# Substitutions in a minibinder against an L,D-TPase catalytic domain-containing protein

The target is an L,D-TPase catalytic domain-containing protein from Bacillota.

Target sequence: MTLWIDVAVNKKQLTLYDASVVIKRYPIAVGKDLTPTPTGNYMIVNKEENPGGPYGDMWLGLSKPHYGIHGTSDPSSIGKEASLGCIRMQNKDVVELSSYVPLGTNVYIHK

Starting binder: DDPRSWPSQVARYLAAVPLRTAAERRVARRARRVIDRMRRQRRRSGVALVGLALRSAEVSDPRLARLADELADLLQELNDLMQQ

The predicted pose of the binder on its target:
């Protein structure tokens, strides 16, 4: 099993892969024009259940400091360029994603 | 220490990840030293090392916040090396 995460910023889509096989696809919110979600190849370095506030039900921190994949208190933002750079998911989705992916899971962020 | 804390999460990851090159092992050793410094700094300040990354340490203990950023940077360096 070789799990990794693909984040297509322009599509506002996060895909969970096992090697070349799609396991799940999720809609996401990404950064606004002036606070873009950073492209690059990162990994998950911490998890926090129920961080609360705008982060919703789950936080998955990236090896890029201050960036993460997290839930939301505003579900209507999903599918939009709505964040200050983090990747937002519906709470149900990020909880499910977190159940699949351990620390060290690669996260490839591209346009 | 709380097994849900950042240093504990990373320590378990580093203990399990296959490290194949001398460069990878060197970066992992540096990361373990940062974990030790975070644990010592926590004992002095009493700040819990749970929570995001939400930068809670930045508010109450800037030295601990800096160590957390350093740990993330080292893990990025390790990731880059392992992707070669």
């Amino acid at each position: 099993m070789t799990l990794w995460i693909d984040v297509a910023v322009n599509k506002k889509q996060l895909t969970l892969y096992d090697a070349s096989v799609v396991i799940k696809r999720y809609p996401i919110a990404v950064g606004k024009d002036l606070t873009p979600t950073p492209t690059g190849n990162y990994m998950i370095v911490n998890k926090e259940e129920n961080p609360g506030g705008p982060y919703g039900d789950m936080w998955l921190g990236l090896s890029k400091p201050h960036y993460g994949i997290h839930g939301t208190s505003d579900p209507s933002s999903i599918g939009k360029e709505a964040s200050l750079g983090c990747i937002r998911m519906q709470n149900k989705d990020v909880v499910e994603l977190s159940s699949y992916v351990p620390l060290g899971t690669n996260v490839y962020i591209h346009k | 220490d709380d097994p849900r804390s950042w240093p504990s999460q990373v320590a378990r990851y580093l203990a399990a990840v296959p490290l194949r090159t001398a460069a990878e092992r060197r970066v992992a050793r540096r990361a373990r030293r940062v974990i030790d410094r975070m644990r010592r700094q926590r004992r002095r300040s009493g700040v819990a090392l749970v929570g995001l990354a939400l930068r809670s340490a930045e508010v109450s203990d800037p030295r601990l916040a800096r160590l957390a950023d350093e740990l993330a940077d080292l893990l990025q360096e390790l990731n880059d090396l392992m992707q070669q």

Nothing here is measured: all structures and effects on binding are a model's predictions.

## Round 1: Q9H and R55H

My guess from the prediction is that Q9H with R55H greatly weakens binding. In the starting binder, Q9 on helix 1 rests against target N46 and hydrogen-bonds to the target K47 backbone, while loop residue R55 lies against target H66. The variant cannot be placed reliably on the target, so its contacts offer no explanation, and neither histidine can be blamed alone. The starting design stays.

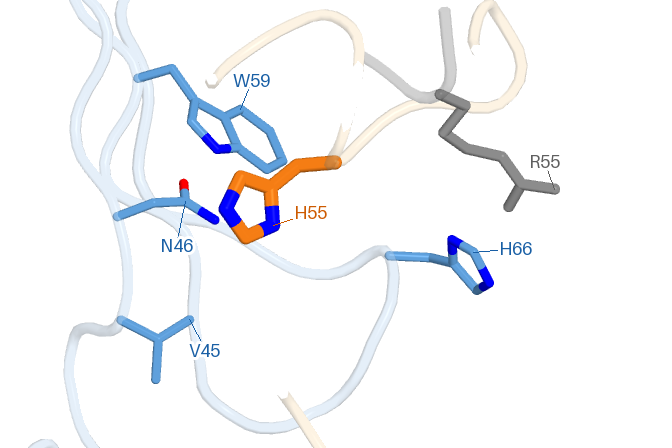
R55H overlaid on the earlier pose near target V45, N46, W59 and H66, with the old side chain gray, the new one orange and target residues blue. These views use one predicted model apiece and draw its polar contacts as dashes; the discussion ignores those that don't recur across predictions.

## Round 2: Q76R

Predicted affinity (Q76R): a steep decline from the best design so far. Q76, on binder helix 3, touches target Y42 and hydrogen-bonds to target S63 and the N41 backbone. Arginine finds no lasting partner, and the binder shifts, breaking the bond from its Q9 to target K47. The longer, charged side chain probably does not fit where the neutral amide does. Q76 is retained.

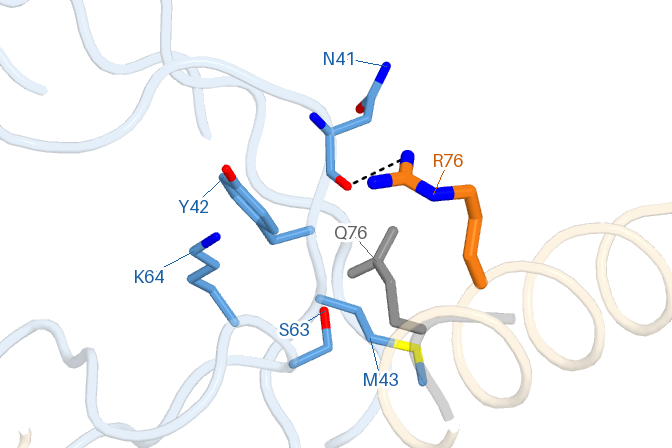
Q76R beside target N41, Y42, M43, S63 and K64.

## Round 3: L52D and D73F

Introduced together, L52D and D73F are a major setback for predicted binding. Binder loop residue L52 leans on target Y55 and W59, with its backbone bonded to target E48, while D73 on helix 3 only grazes target S63 and P65. The variant has no dependable pose. A carboxylate may be costly against those aromatic rings, but the bulky F73 could also be responsible. Both substitutions are dropped.

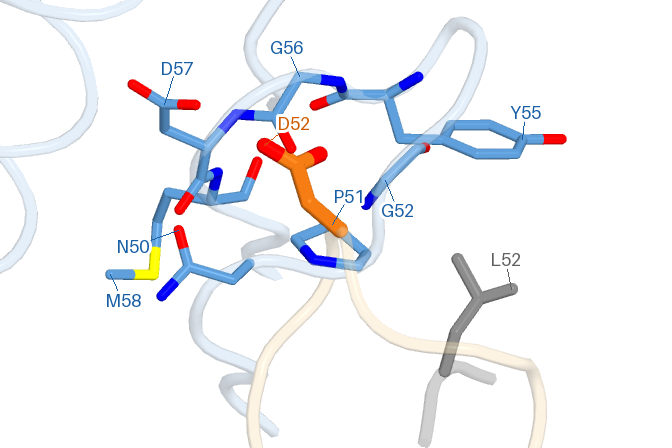
L52D overlaid on the earlier pose, near target P51, G52 and Y55.

## Round 4: A53Q

All told, the A53Q variant is predicted to bind the target more strongly. A53, in the binder loop, has no consistent contact. Glutamine reaches target N46 and hydrogen-bonds to target W59 and the L62 backbone, plausibly because its amide can both donate and accept.

Nearby, binder L54 gains contact with target W59, and binder R55 bonds to the target P51 backbone. These gains appear to outweigh some lost contacts at binder Q76 and N79. A53Q is carried forward.

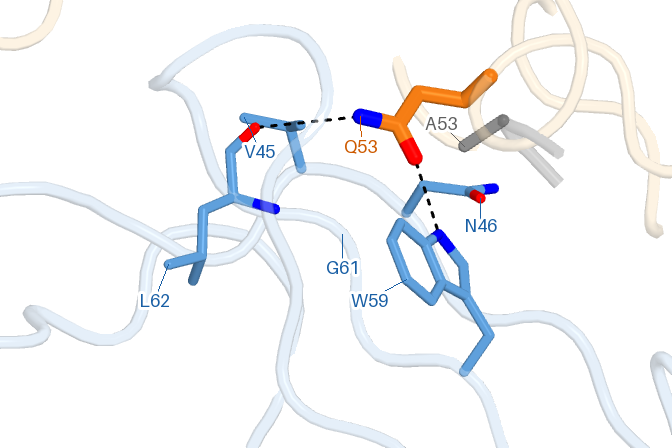
A53Q among target V45, N46, W59, G61 and L62.

## Round 5: W6F and N79H

My reading of the prediction is that W6F with N79H strengthens binding. On helix 1, W6 touches target N46 and hydrogen-bonds to the target V45 backbone; phenylalanine gives up that bond and lies against both residues.

On helix 3, N79 contacts target Y42 and M43 and bonds to the target N41 backbone. Histidine stays against Y42 and M43 but bonds instead to target N106 and the Y42 backbone. Its ring offers a flat surface as well as polar nitrogens, which may suit this mixed patch, although the credit cannot be divided between the substitutions. Both are kept.

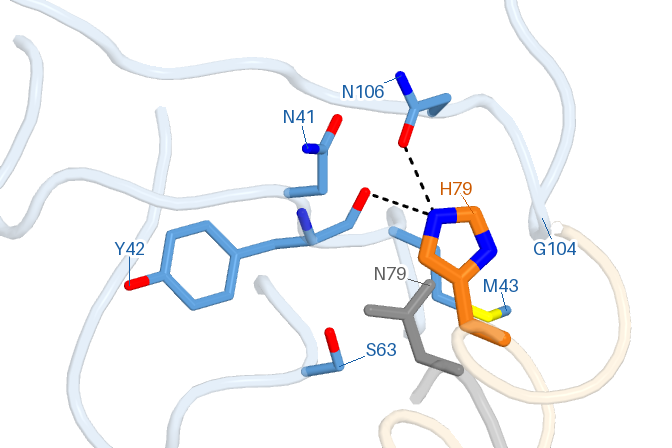
N79H with target N41, Y42, M43 and N106.

## Round 6: L75R

Predicted affinity (L75R): a sharp fall from the best design so far. L75 on binder helix 3 makes a nonpolar contact with target V45. No trustworthy pose emerges for the arginine variant, so it is only an inference that a long, charged side chain is hard to bury there. L75 stays.

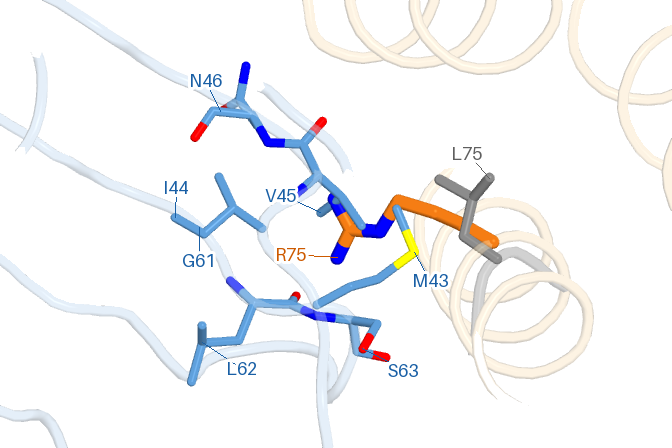
L75R overlaid on the earlier pose, near target M43, V45 and S63.

## Round 7: R55S and H79S

In this binder, R55S plus H79S is a large setback for computed binding. R55 now forms a salt bridge with target E48 as well as its bond to the P51 backbone, and serine keeps neither. Binder S79 touches only target M43, losing histidine's hold on target Y42 and N106. Serine seems too short at both sites, though the separate costs are unknown. Neither is adopted.

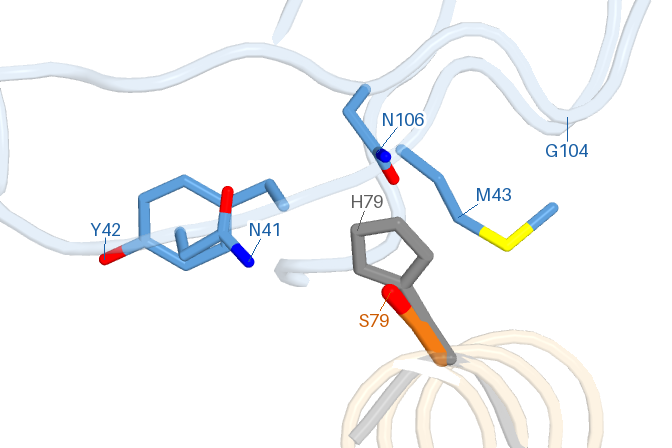
H79S with target Y42, M43 and N106.

## Round 8: A48D and A72S

Overall, the variant with A48D and A72S is expected to bind more strongly. Binder loop position 48 has no stable target contact as either residue. On helix 3, S72 sits against target S63 and P65 just as alanine does. The contacts do not explain the gain or show which substitution supplies it. Both are carried forward.

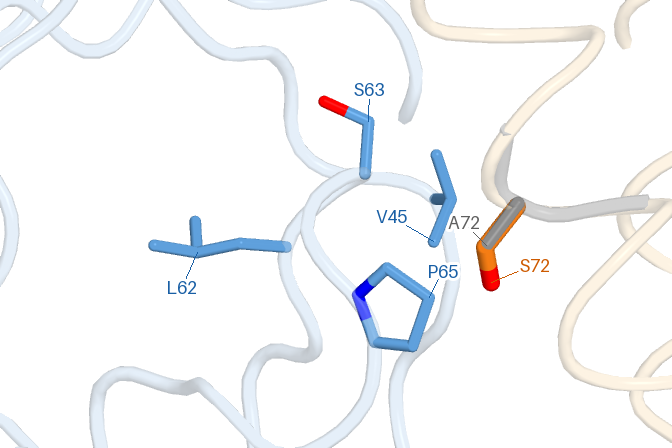
A72S near target V45, L62, S63 and P65.

## Round 9: Q76E

Going by the model, my guess is that Q76E weakens binding severely. In the best design so far, Q76 touches target Y42 and bonds to target S63 and the N41 backbone. Glutamate instead pairs with target K64 and rests on P65, while binder F6 and Q53 lose contact with target V45. Glutamate is about the size of glutamine but lacks its hydrogen-bond donor, and a new salt bridge apparently cannot compensate. Q76 is kept.

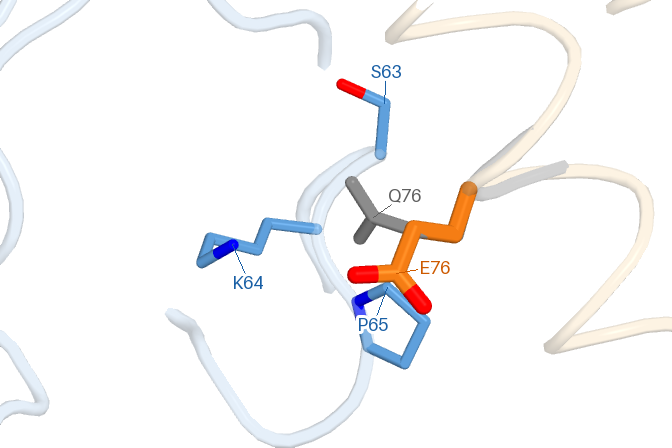
Q76E near target S63, K64 and P65, with the old binder overlaid on the new pose.

## Round 10: F6V

Computed affinity (F6V): a decline from the best design so far. The binder's F6 ring covers target V45 and N46, whereas valine only brushes N46. Nonpolar character alone seems insufficient without the reach of a larger side chain. F6 remains.

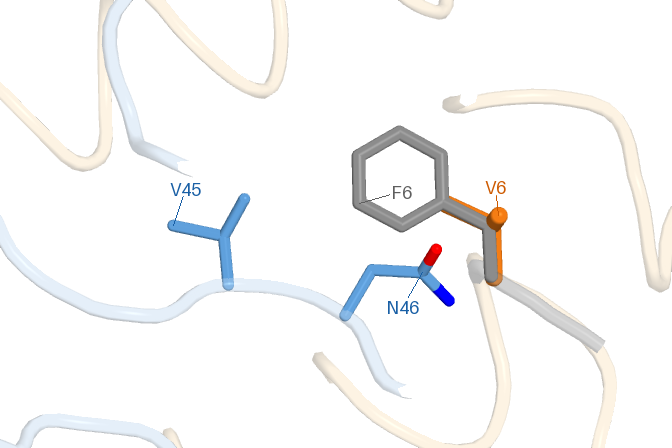
F6V beside target V45 and N46.

## Round 11: Q83E

Introduced into this binder, Q83E is a neutral change for predicted binding. Q83, at the end of helix 3, hydrogen-bonds to target N106, and glutamate has no persistent contact. That bond appears dispensable, perhaps because binder H79 also engages N106. The best design so far keeps Q83.

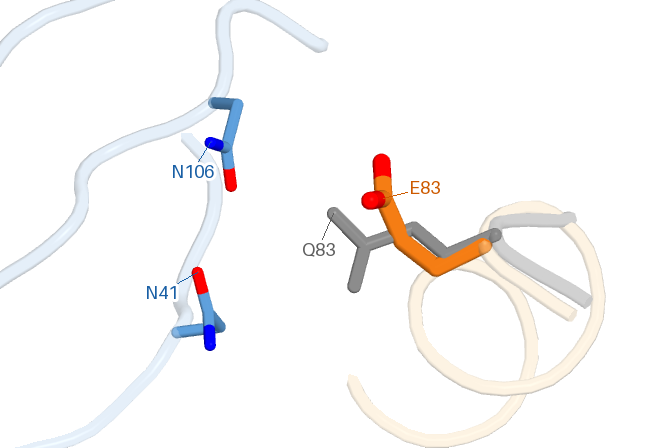
Q83E near target N41 and N106.

## Round 12: Q53A

All told, the Q53A variant is modelled as binding far more weakly. The reversion removes the loop glutamine's contacts with target V45 and N46 and its bonds to target W59 and the L62 backbone. The binder moves, leaving A53 against target Y55 and W59 and taking binder F6 off target V45 and N46. This suggests that Q53 helps fix the whole binder's position, and it is retained.

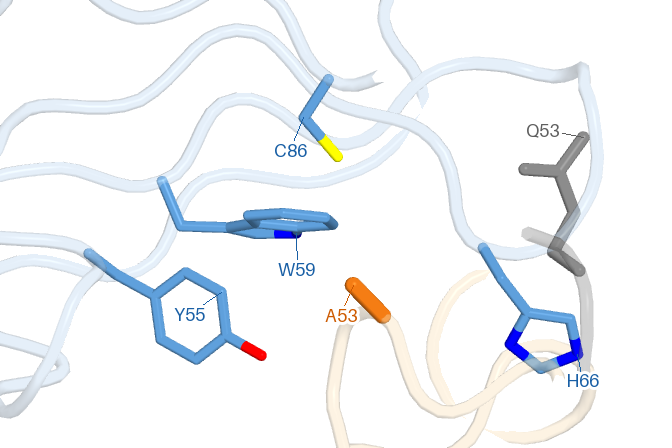
Q53A near target Y55, W59, H66 and C86, with the old binder overlaid on the new pose.

## Round 13: Q53G and H79L

I expect from the model that Q53G with H79L weakens binding. Binder G53 hardly reaches target N46 and W59. Binder L79 still lies against target Y42 and M43 but cannot make histidine's side-chain hydrogen bonds. Lost polar contacts at either site could account for the decline, though they do not explain why it is milder than with Q53A. Both substitutions are set aside.

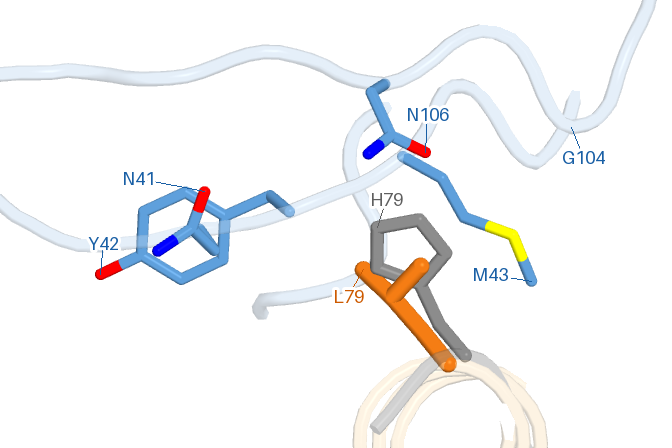
H79L with target Y42, M43 and N106.

## Round 14: Q53S and R55A

Predicted affinity (Q53S with R55A): lower than for the best design so far. Binder S53 merely skims target E48, without glutamine's bonds to target W59 and L62. Binder A55 loses the salt bridge to E48 and the bond to the target P51 backbone. The shorter side chains probably cannot span the gap from loop to target, but their effects are not separated. Neither is kept.

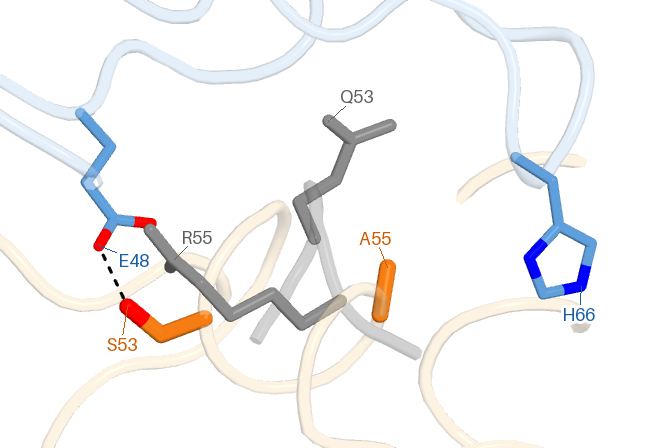
Q53S and R55A near target E48 and H66, with the old binder overlaid on the new pose.

## Round 15: D69Q and Q76N

Made together, D69Q and Q76N are a heavy setback for modelled binding. On binder helix 3, Q69 stays against target P65 but loses aspartate's hydrogen bond to target H66. N76 preserves the bond to target S63 but no longer reaches target Y42 or the N41 backbone. An amide one carbon shorter may be inadequate here, although D69Q could share the blame. D69 and Q76 stay.

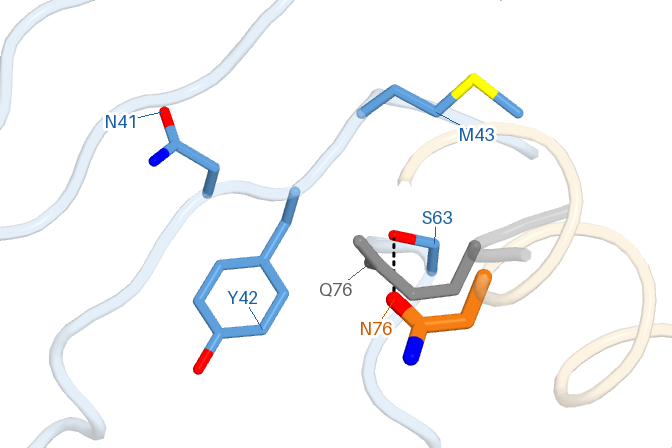
Q76N beside target N41, Y42, M43 and S63.

## Round 16: L54P

On balance, the L54P variant is predicted to bind more weakly. Like leucine, proline in this binder loop lies against target Y55 and W59, and it adds a backbone hydrogen bond to Y55. However, binder Q9 loses its bond to target N46, and binder Q53 leaves target V45. Proline's restricted backbone may reshape the loop at a cost to other contacts. L54 is retained.

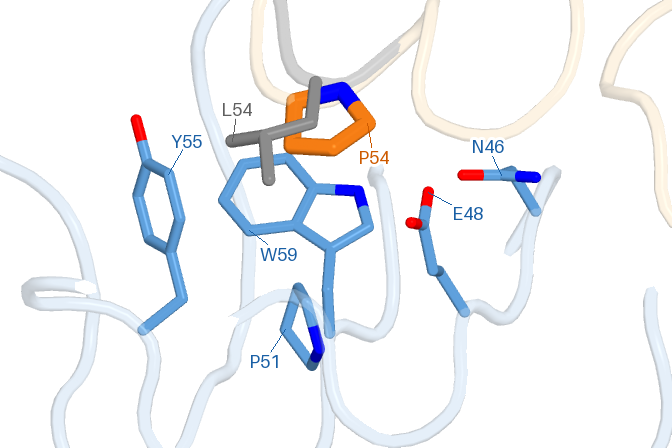
L54P among target N46, E48, P51, Y55 and W59.

## Round 17: A57G and D80M

My guess from the computation is that A57G with D80M leaves binding about unchanged. Binder loop position 57 only grazes target H66, and helix 3 position 80 only grazes target N41, both before and after. These sites seem peripheral, and neither substitution is adopted.

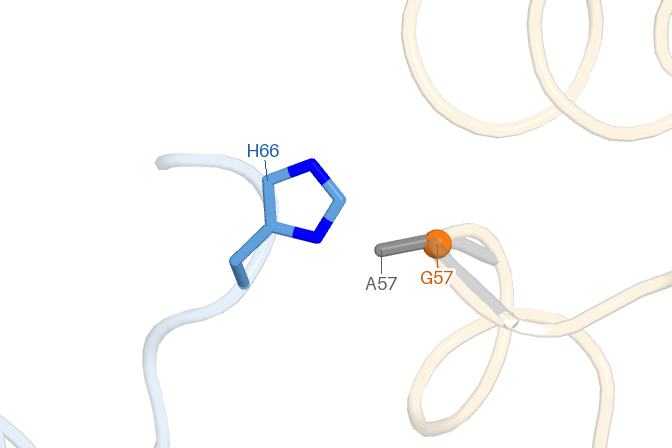
A57G beside target H66.

## The resulting design

The best design overall is the one from round 8, carrying W6F, A48D, A53Q, A72S and N79H. It is predicted to bind far better than the start, with a confidently modelled interface.

Final binder: DDPRSFPSQVARYLAAVPLRTAAERRVARRARRVIDRMRRQRRRSGVDLVGLQLRSAEVSDPRLARLADELSDLLQELHDLMQQ

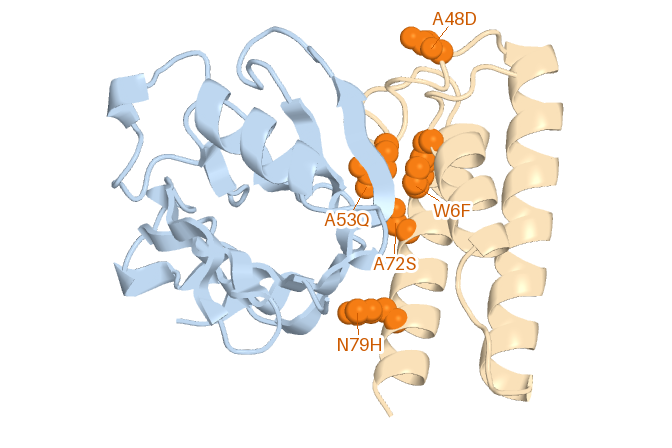
The whole final complex, with the target pale blue, the binder pale orange and side chains that differ from the start as orange spheres.

## What this target wants from a binder

In the binder loop, the predictions favor glutamine at 53, reaching target W59 and the L62 backbone. It is the only gain isolated by a single substitution, and reversing it is costly. Beside it, they favor leucine at 54 against target Y55 and W59. Arginine at 55 complements target E48, though it is only varied in pairs.

On helix 3, they favor a neutral, full-length amide at 76 for target N41, Y42 and S63, and a nonpolar residue at 75 against target V45. Paired substitutions give more tentative support to histidine at 79 against target Y42, M43 and N106, aspartate at 69 for target H66, and serine at 72 together with aspartate at loop position 48.

On helix 1, an aromatic ring at 6 is preferred to valine over target V45 and N46. The best design also keeps Q9 bonded to target N46 and K47, and Y13, which is never varied, against target M43, L103 and G104.

The predictions argue against charge at binder positions 75 and 76, proline at 54 and small side chains at 53, while positions 57, 80 and 83 tolerate the substitutions tried. A new salt bridge or hydrogen bond need not improve predicted binding when established contacts are lost along with it.